The target was glutathione-dependent dehydroascorbate reductase, or possibly one domain of it. The site was a mostly helical surface with an adjoining loop, where hydrophobic side chains lay among charged, largely acidic ones.

Target sequence: MNSTRRSKMTVFSDPICPFSHQIRIILHEKEIDANIESLTEGNWPEEVAIANPYGIGPTLFDRDLVLFNASVIAEYLDERFPHPPLMPVDPVARAKTRLMLYRVDKDWYSHWNVISGREKGNVSKARKTIQEDLTVLAPLFEDSAFFMGDEFSILDCTLAPLLWRLPALKIKLPASAAAVEKYAQKIFRRESFQLSLTPAEKAMR

Starting minibinder, 81 residues: SEEMIAKLKKILKDLQAMVAELLAAGNGEELEEETESLIHQVEWAIFLVEMAGHGVTPKQKEATDKMIEILEAEKRALQAR

The two are predicted to dock like this:
């Protein structure tokens, strides 16, 4: 196995994992010159498997630094490469953003884990919860430039991979949730998002 | 915003009371699950309104009022059952 120390930042990224997708969007938004190495299901390089004991999501190597967990990696990248900023500067606004990230992960990405078979649970209920939450909250997506703000942010990077996957998850939003679809299309049209898509992710639509 | 949050908290309180009654009665498992789902949605709505704070635009207020009307209507539908 090679040393974990590298001369160029490397992100090991699963081609269909939404958590890896979040990081690929950030890399392209910030135009970070990093190696994006594709992971093979069931055959992770030993150094990656050791570094990321949970077997899911992206793993980042930046010289001697080794990180896993998309939220941790995302904030590291935003601090390491501050332009364009994906987090607000104000401590209160930062705390609110982190709470939003926590809720999206806890309340929605937890259901992706169930639907995808990575965790046991009621698949039908998981799909219904995501659909109903997005539908009820749809009015809050009206006339918003980006998720909960006027600036593209880490929240958009986190939510967009889930919204991209709705058809593959067999989640169909009703007409009353059209504002969510309109928001999603706005993010999907960004060059960073388009560049972030793997062939497998393009096939999801 | 304070007024919107107060409305949402009242909806939440009513739904929580409904769950308590359903649990005490020991029947209505389907209605209990639907009521818990709506509680989850109201909690999300409160959270989002609190995160928006003072910067609410007239369009954001309109969207929030529309969401509150939807949640209130869903509560009433469950109460009628």
């Amino acid at each position: 196995m090679n040393s974990t120390r590298r001369s160029k930042m490397t992100v090991f990224s699963d081609p269909i994992c939404p958590f890896s997708h979040q990081i690929r969007i950030i890399l392209h938004e910030k135009e970070i010159d990093a190696n994006i190495e594709s992971l093979t299901e069931g055959n992770w390089p030993e150094e990656v498997a050791i570094a990321n004991p949970y077997g899911i999501g992206p793993t980042l190597f930046d010289r001697d630094l080794v990180l896993f967990n998309a939220s941790v990696i995302a904030e590291y990248l935003d601090e390491r490469f501050p332009h364009p900023p994906l987090m607000p500067v104000d401590p209160v606004a930062r705390a609110k953003t982190r709470l939003m990230l926590y809720r999206v992960d806890k309340d929605w990405y937890s259901h992706w884990n169930v639907i995808s078979g990575r965790e046991k649970g009621n698949v039908s209920k998981a799909r219904k919860t995501i659909q109903e939450d997005l539908t009820v909250l749809a009015p809050l997506f009206e006339d918003s430039a980006f998720f909960m703000g006027d600036e593209f942010s880490i929240l958009d990077c986190t939510l967009a991979p889930l919204l991209w996957r709705l058809p593959a998850l067999k989640i169909k939003l009703p007409a009353s949730a059209a504002a969510v679809e309109k928001y999603a299309q706005k993010i999907f049209r960004r060059e960073s998002f388009q560049l972030s898509l793997t062939p497998a992710e393009k096939a999801m639509r | 915003s304070e007024e919107m949050i107060a409305k949402l908290k009242k909806i939440l309180k009513d739904l929580q009371a409904m769950v308590a009654e359903l649990l005490a009665a020991g029947n209505g498992e389907e209605l209990e699950e639907e009521t818990e789902s709506l509680i989850h949605q109201v909690e999300w709505a409160i959270f989002l309104v609190e995160m928006a704070g003072h910067g609410v635009t007239p369009k954001q207020k309109e969207a929030t009022d529309k969401m509150i009307e939807i949640l209130e209507a869903e509560k009433r539908a469950l109460q009628a059952r």

Nothing was measured in a laboratory: all structures and outcomes were computational predictions.

At the start, the binder's helix 2 laid Trp44, Phe47, Leu48 and Met51 across a target patch that included Leu99, Met100, Trp108 and Leu137. On the same helix, Ser37, His40 and Gln41 made hydrogen bonds to target Glu132 or Asp133. Helix 3 ran along the target from Val136 to Asp143.

## Trial 1: A73R

The modeled complex suggested that A73R left binding about the same as in the starting design. Neither side chain at this helix 3 position kept in contact with the target. Binder Met51 and Met67 lost their packing against target Met100 and Pro139, respectively, at no evident cost. The starting design remained the incumbent.

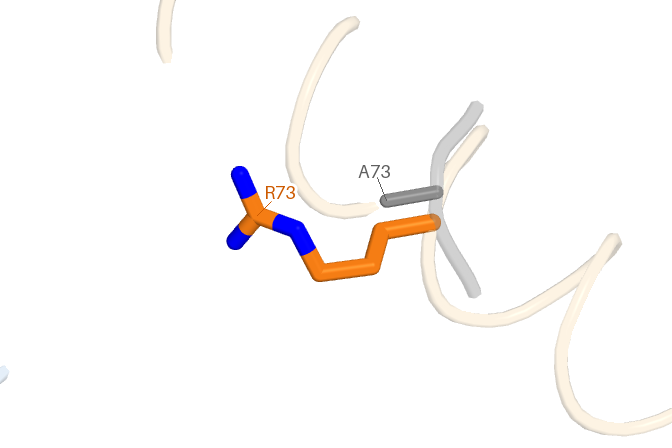
Close-up of A73R, with the old side chain gray and the new one orange; target residues, otherwise blue, were too distant to draw. Throughout, dashed lines are the polar contacts of just the one model drawn; the text counts only contacts that most of the models share.

## Trial 2: W44R

With W44R, the complex was predicted to form less readily. On helix 2, Trp44 had rested against target Arg103, Asp107, Trp108 and Leu137 and hydrogen-bonded to Asp107. Arginine formed salt bridges with target Asp107 and Asp133, but gave up the hydrophobic partners and brought a positive charge near Arg103. Binder His40 also lost its contacts with those aspartates. The new ion pairs apparently could not repay these costs, and tryptophan was kept.

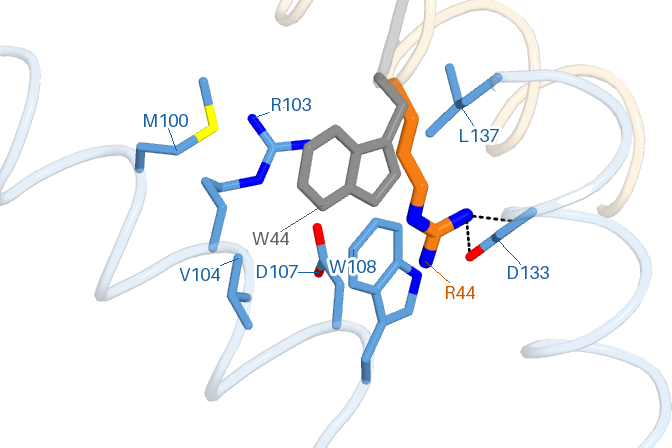
W44R among target Met100, Arg103, Asp107, Trp108, Asp133 and Leu137.

## Trial 3: L48A

Judged against the incumbent, the L48A variant's predicted hold on the target was far firmer. Leu48, on helix 2, had pressed against target Met100, Leu137, Leu140 and Met148. Alanine only grazed the last three, while binder Trp44 gained packing against target Met100. Leucine suited this greasy patch chemically, but may have been too bulky to let the helix settle. L48A became the incumbent.

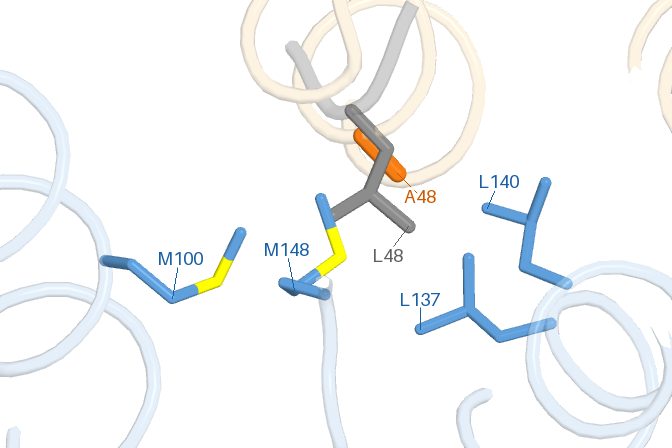
L48A facing target Met100, Leu137, Leu140 and Met148.

## Trial 4: T57R

For this binder, T57R was computed to be roughly binding-neutral. Thr57, in a binder loop, had no lasting target contact. Arginine formed salt bridges with target Asp143 and Asp150, and binder Ala63 came against target Leu140. Ion pairs at an interface's edge compete with water and restrain flexible side chains, which may have cancelled any gain. The mutation was set aside.

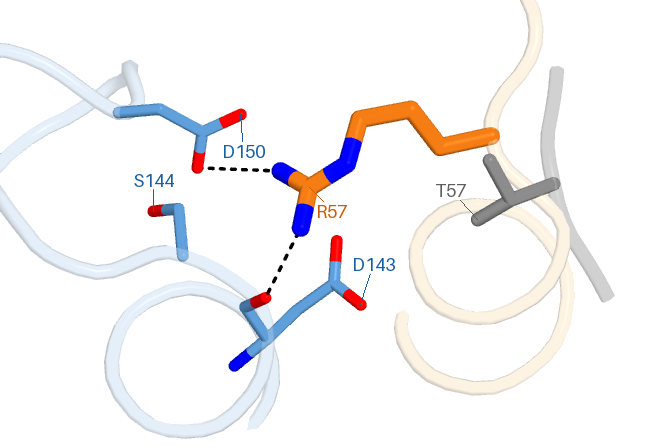
T57R near target Asp143, Ser144 and Asp150.

## Trial 5: K59R

Modeling suggested that K59R tightened binding relative to the incumbent. Lys59, early in helix 3, had only brushed target Asp143. Arginine lay against target Glu142 and Asp143 and formed a salt bridge with the latter, while binder Glu33 gained one with target Lys125. The charge was unchanged, so fuller contact with the loop was a possible explanation. L48A/K59R became the incumbent.

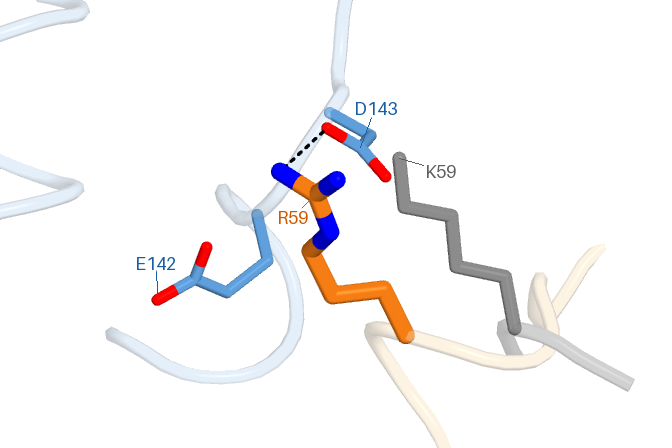
K59R beside target Glu142 and Asp143.

## Trial 6: P58E

With P58E, the complex was expected to form less readily. Neither residue, at the start of helix 3, engaged the target steadily. However, neighboring Arg59 lost its packing with target Glu142 and traded its Asp143 salt bridge for a backbone hydrogen bond, and binder Met51 left target Met148. New contacts from binder Gln60 and Ala63 did not compensate. Proline's rigidity may have helped position this end of the helix, and it was retained.

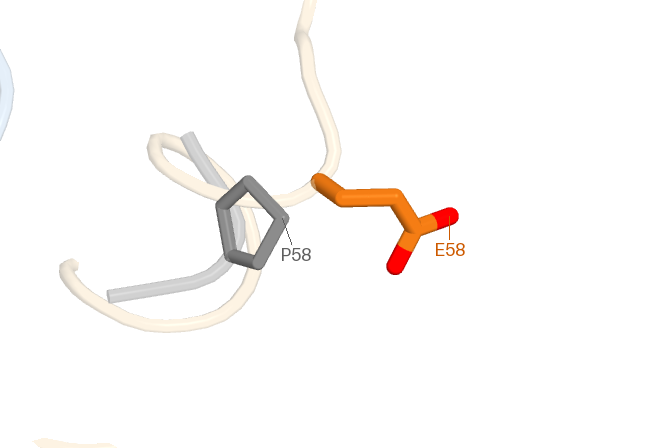
P58E, with no target residue close enough to draw.

## Trial 7: A52M

The A52M variant's modeled hold was neither clearly firmer nor looser than the incumbent's. Ala52, on helix 2, had sat against target Leu140, whereas methionine merely skimmed target Lys96, Leu140 and Met148. Binder Ala63 and Lys66 gained contacts while Trp44, Met51 and Arg59 lost some, perhaps an even exchange. The incumbent stood.

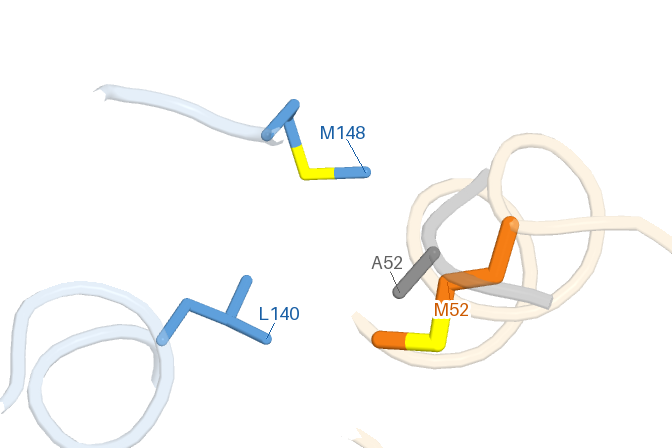
A52M near target Leu140 and Met148.

## Trial 8: E2K

E2K was predicted to make little difference to binding. This helix 1 position had no persistent target contact with either charge, which probably explained why the reversal was tolerated. It was not carried forward.

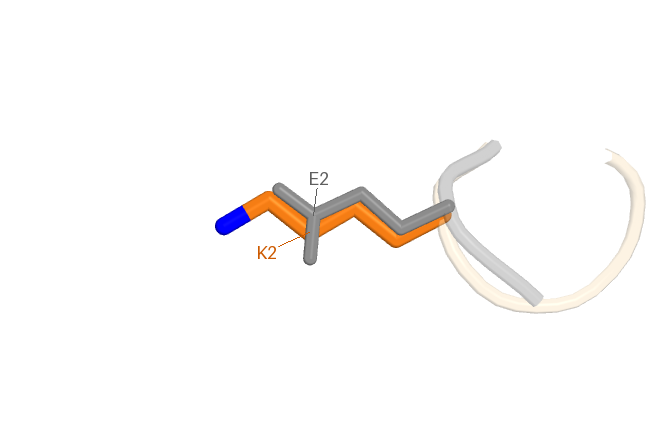
E2K, with no target residue within drawing range.

## Trial 9: W44Q

The modeled complex indicated that W44Q loosened binding. Glutamine hydrogen-bonded to target Arg103, Asp107 and Asp133, but lacked tryptophan's packing against Met100, Trp108 and Leu137. The salt bridge from binder Glu33 to target Lys125 also disappeared. Both arginine and glutamine had found polar partners here and still fared worse, suggesting that the broad indole ring mattered more than extra polar bonds. Trp44 stayed.

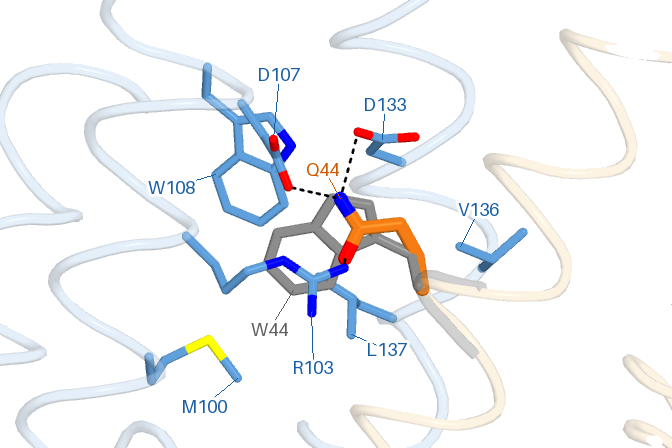
W44Q among target Met100, Arg103, Asp107, Trp108, Asp133 and Leu137.

## Trial 10: M18L

After M18L, the complex was predicted to form about as readily as before. Neither hydrophobic side chain at this helix 1 position held a target contact. Binder Glu33 lost its salt bridge to target Lys125, and binder Arg59 its packing with target Glu142, so neither interaction seemed essential. The incumbent was unchanged.

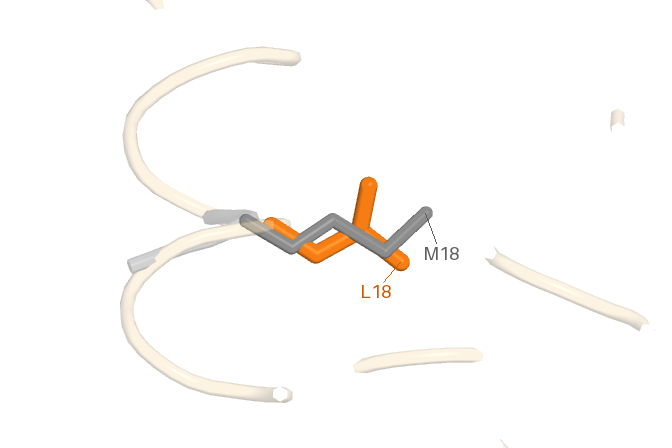
M18L, with no target residue near enough to show.

## Trial 11: A45L

Compared with the incumbent, the A45L variant had a firmer predicted hold. Ala45, on helix 2, had scarcely reached target Val136. Leucine packed against that valine, and binder Leu71 joined it. Better burial of Val136 plausibly outweighed the contacts lost between binder Met51 and target Met148 and between binder Met67 and target Thr135. A45L/L48A/K59R became the incumbent.

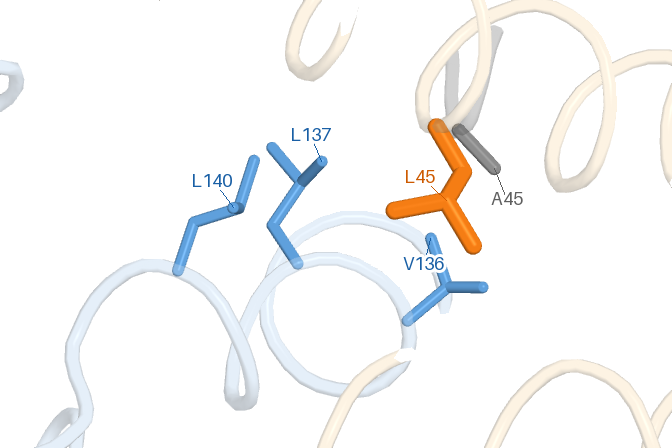
A45L facing target Val136, Leu137 and Leu140.

## Trial 12: A52K

A52K was computed to be essentially neutral for binding. In this incumbent, Ala52 lightly touched target Met148. Lysine lay along target Leu140 and hydrogen-bonded to the backbone of Phe147, while binder Leu45, Val49 and Val56 also met that leucine. The contacts did not explain the lack of benefit. As with methionine, a longer side chain offered no clear advantage, and alanine stayed.

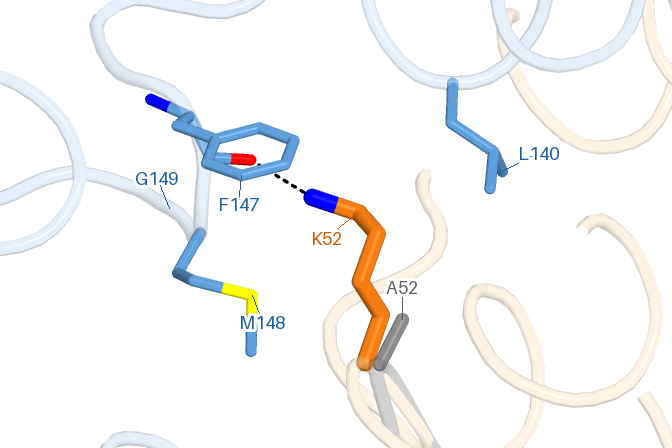
A52K near target Leu140, Phe147, Met148 and Gly149.

## Trial 13: M51Y

Modeling suggested that M51Y did not appreciably change binding. Met51, on helix 2, had contacted target Lys96, Leu99 and Met100. Tyrosine exchanged Leu99 for target Thr97 and Met148, and hydrogen-bonded to Thr97. Either large side chain seemed able to cover this end of the patch. Methionine was kept.

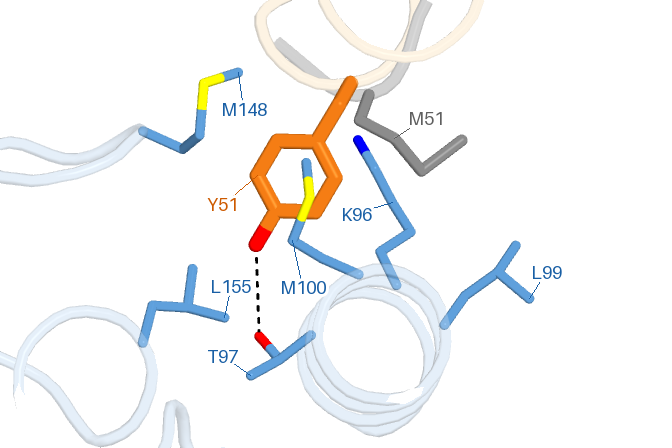
M51Y among target Lys96, Thr97, Leu99, Met100 and Met148.

## Trial 14: R59E

With R59E, the complex was expected to form about as readily as the incumbent's. Arg59 had rested on target Glu142 and Asp143, its salt bridge now to Glu142. Glutamate lost these contacts and put a negative charge near Asp143, while binder Ala63 gained packing with target Glu142. This tolerance was not explained by the contacts, and it argued against crediting the earlier K59R gain simply to a salt bridge. Arginine remained.

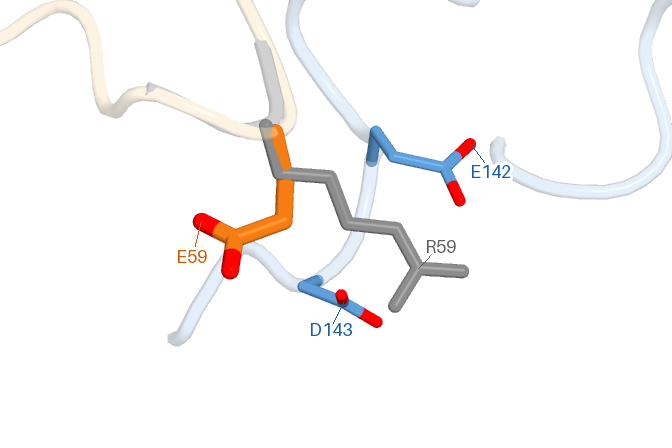
R59E beside target Glu142 and Asp143.

## Trial 15: Q60E

The Q60E variant's predicted hold was about as firm as the incumbent's. Gln60, on helix 3, had packed against target Leu140 and Glu142 and hydrogen-bonded to their backbone. Glutamate kept that packing but shifted its hydrogen bonds to target Asp143 and Ser144, and binder Val56 and Thr57 gained contacts nearby. One arrangement apparently replaced a comparable one, and the mutation was not adopted.

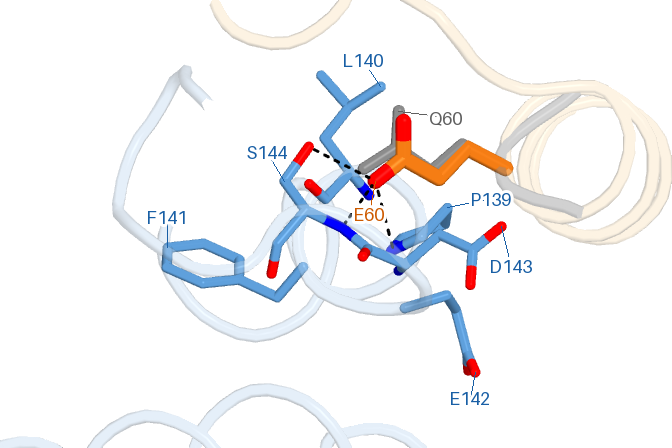
Q60E alongside the target stretch from Pro139 to Ser144.

## Final design

The best design was A45L/L48A/K59R. It was predicted to bind far better than the start, and its interface was modeled with confidence.

Final sequence: SEEMIAKLKKILKDLQAMVAELLAAGNGEELEEETESLIHQVEWLIFAVEMAGHGVTPRQKEATDKMIEILEAEKRALQAR

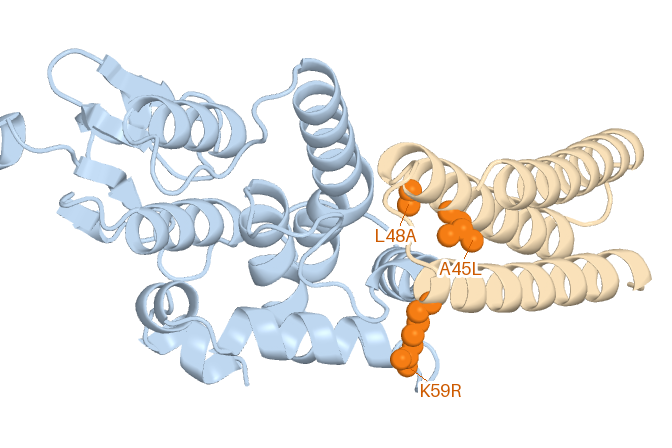
The final complex, with the target pale blue, the binder pale orange and the A45L/L48A/K59R side chains as orange spheres.

The predictions favored an interface carried by binder helix 2, with side chains sized to the target's hydrophobic patch: tryptophan at 44, leucine at 45 to reach target Val136, and a small alanine at 48. Position 51 accepted methionine or tyrosine. Binder Phe47, the polar Ser37, His40 and Gln41, and helix 3's Ala63, Met67 and Leu71 also lined the interface, but were never varied.

By the target's acidic loop, the predictions preferred proline to glutamate at binder position 58 and arginine to lysine at 59, although glutamate was tolerated at 59 and 60. They argued against replacing Trp44 with a polar side chain or restoring leucine's bulk at 48. Longer side chains at 52, added salt bridges from 57 and the mutations at 2, 18 and 73 brought no clear predicted gain.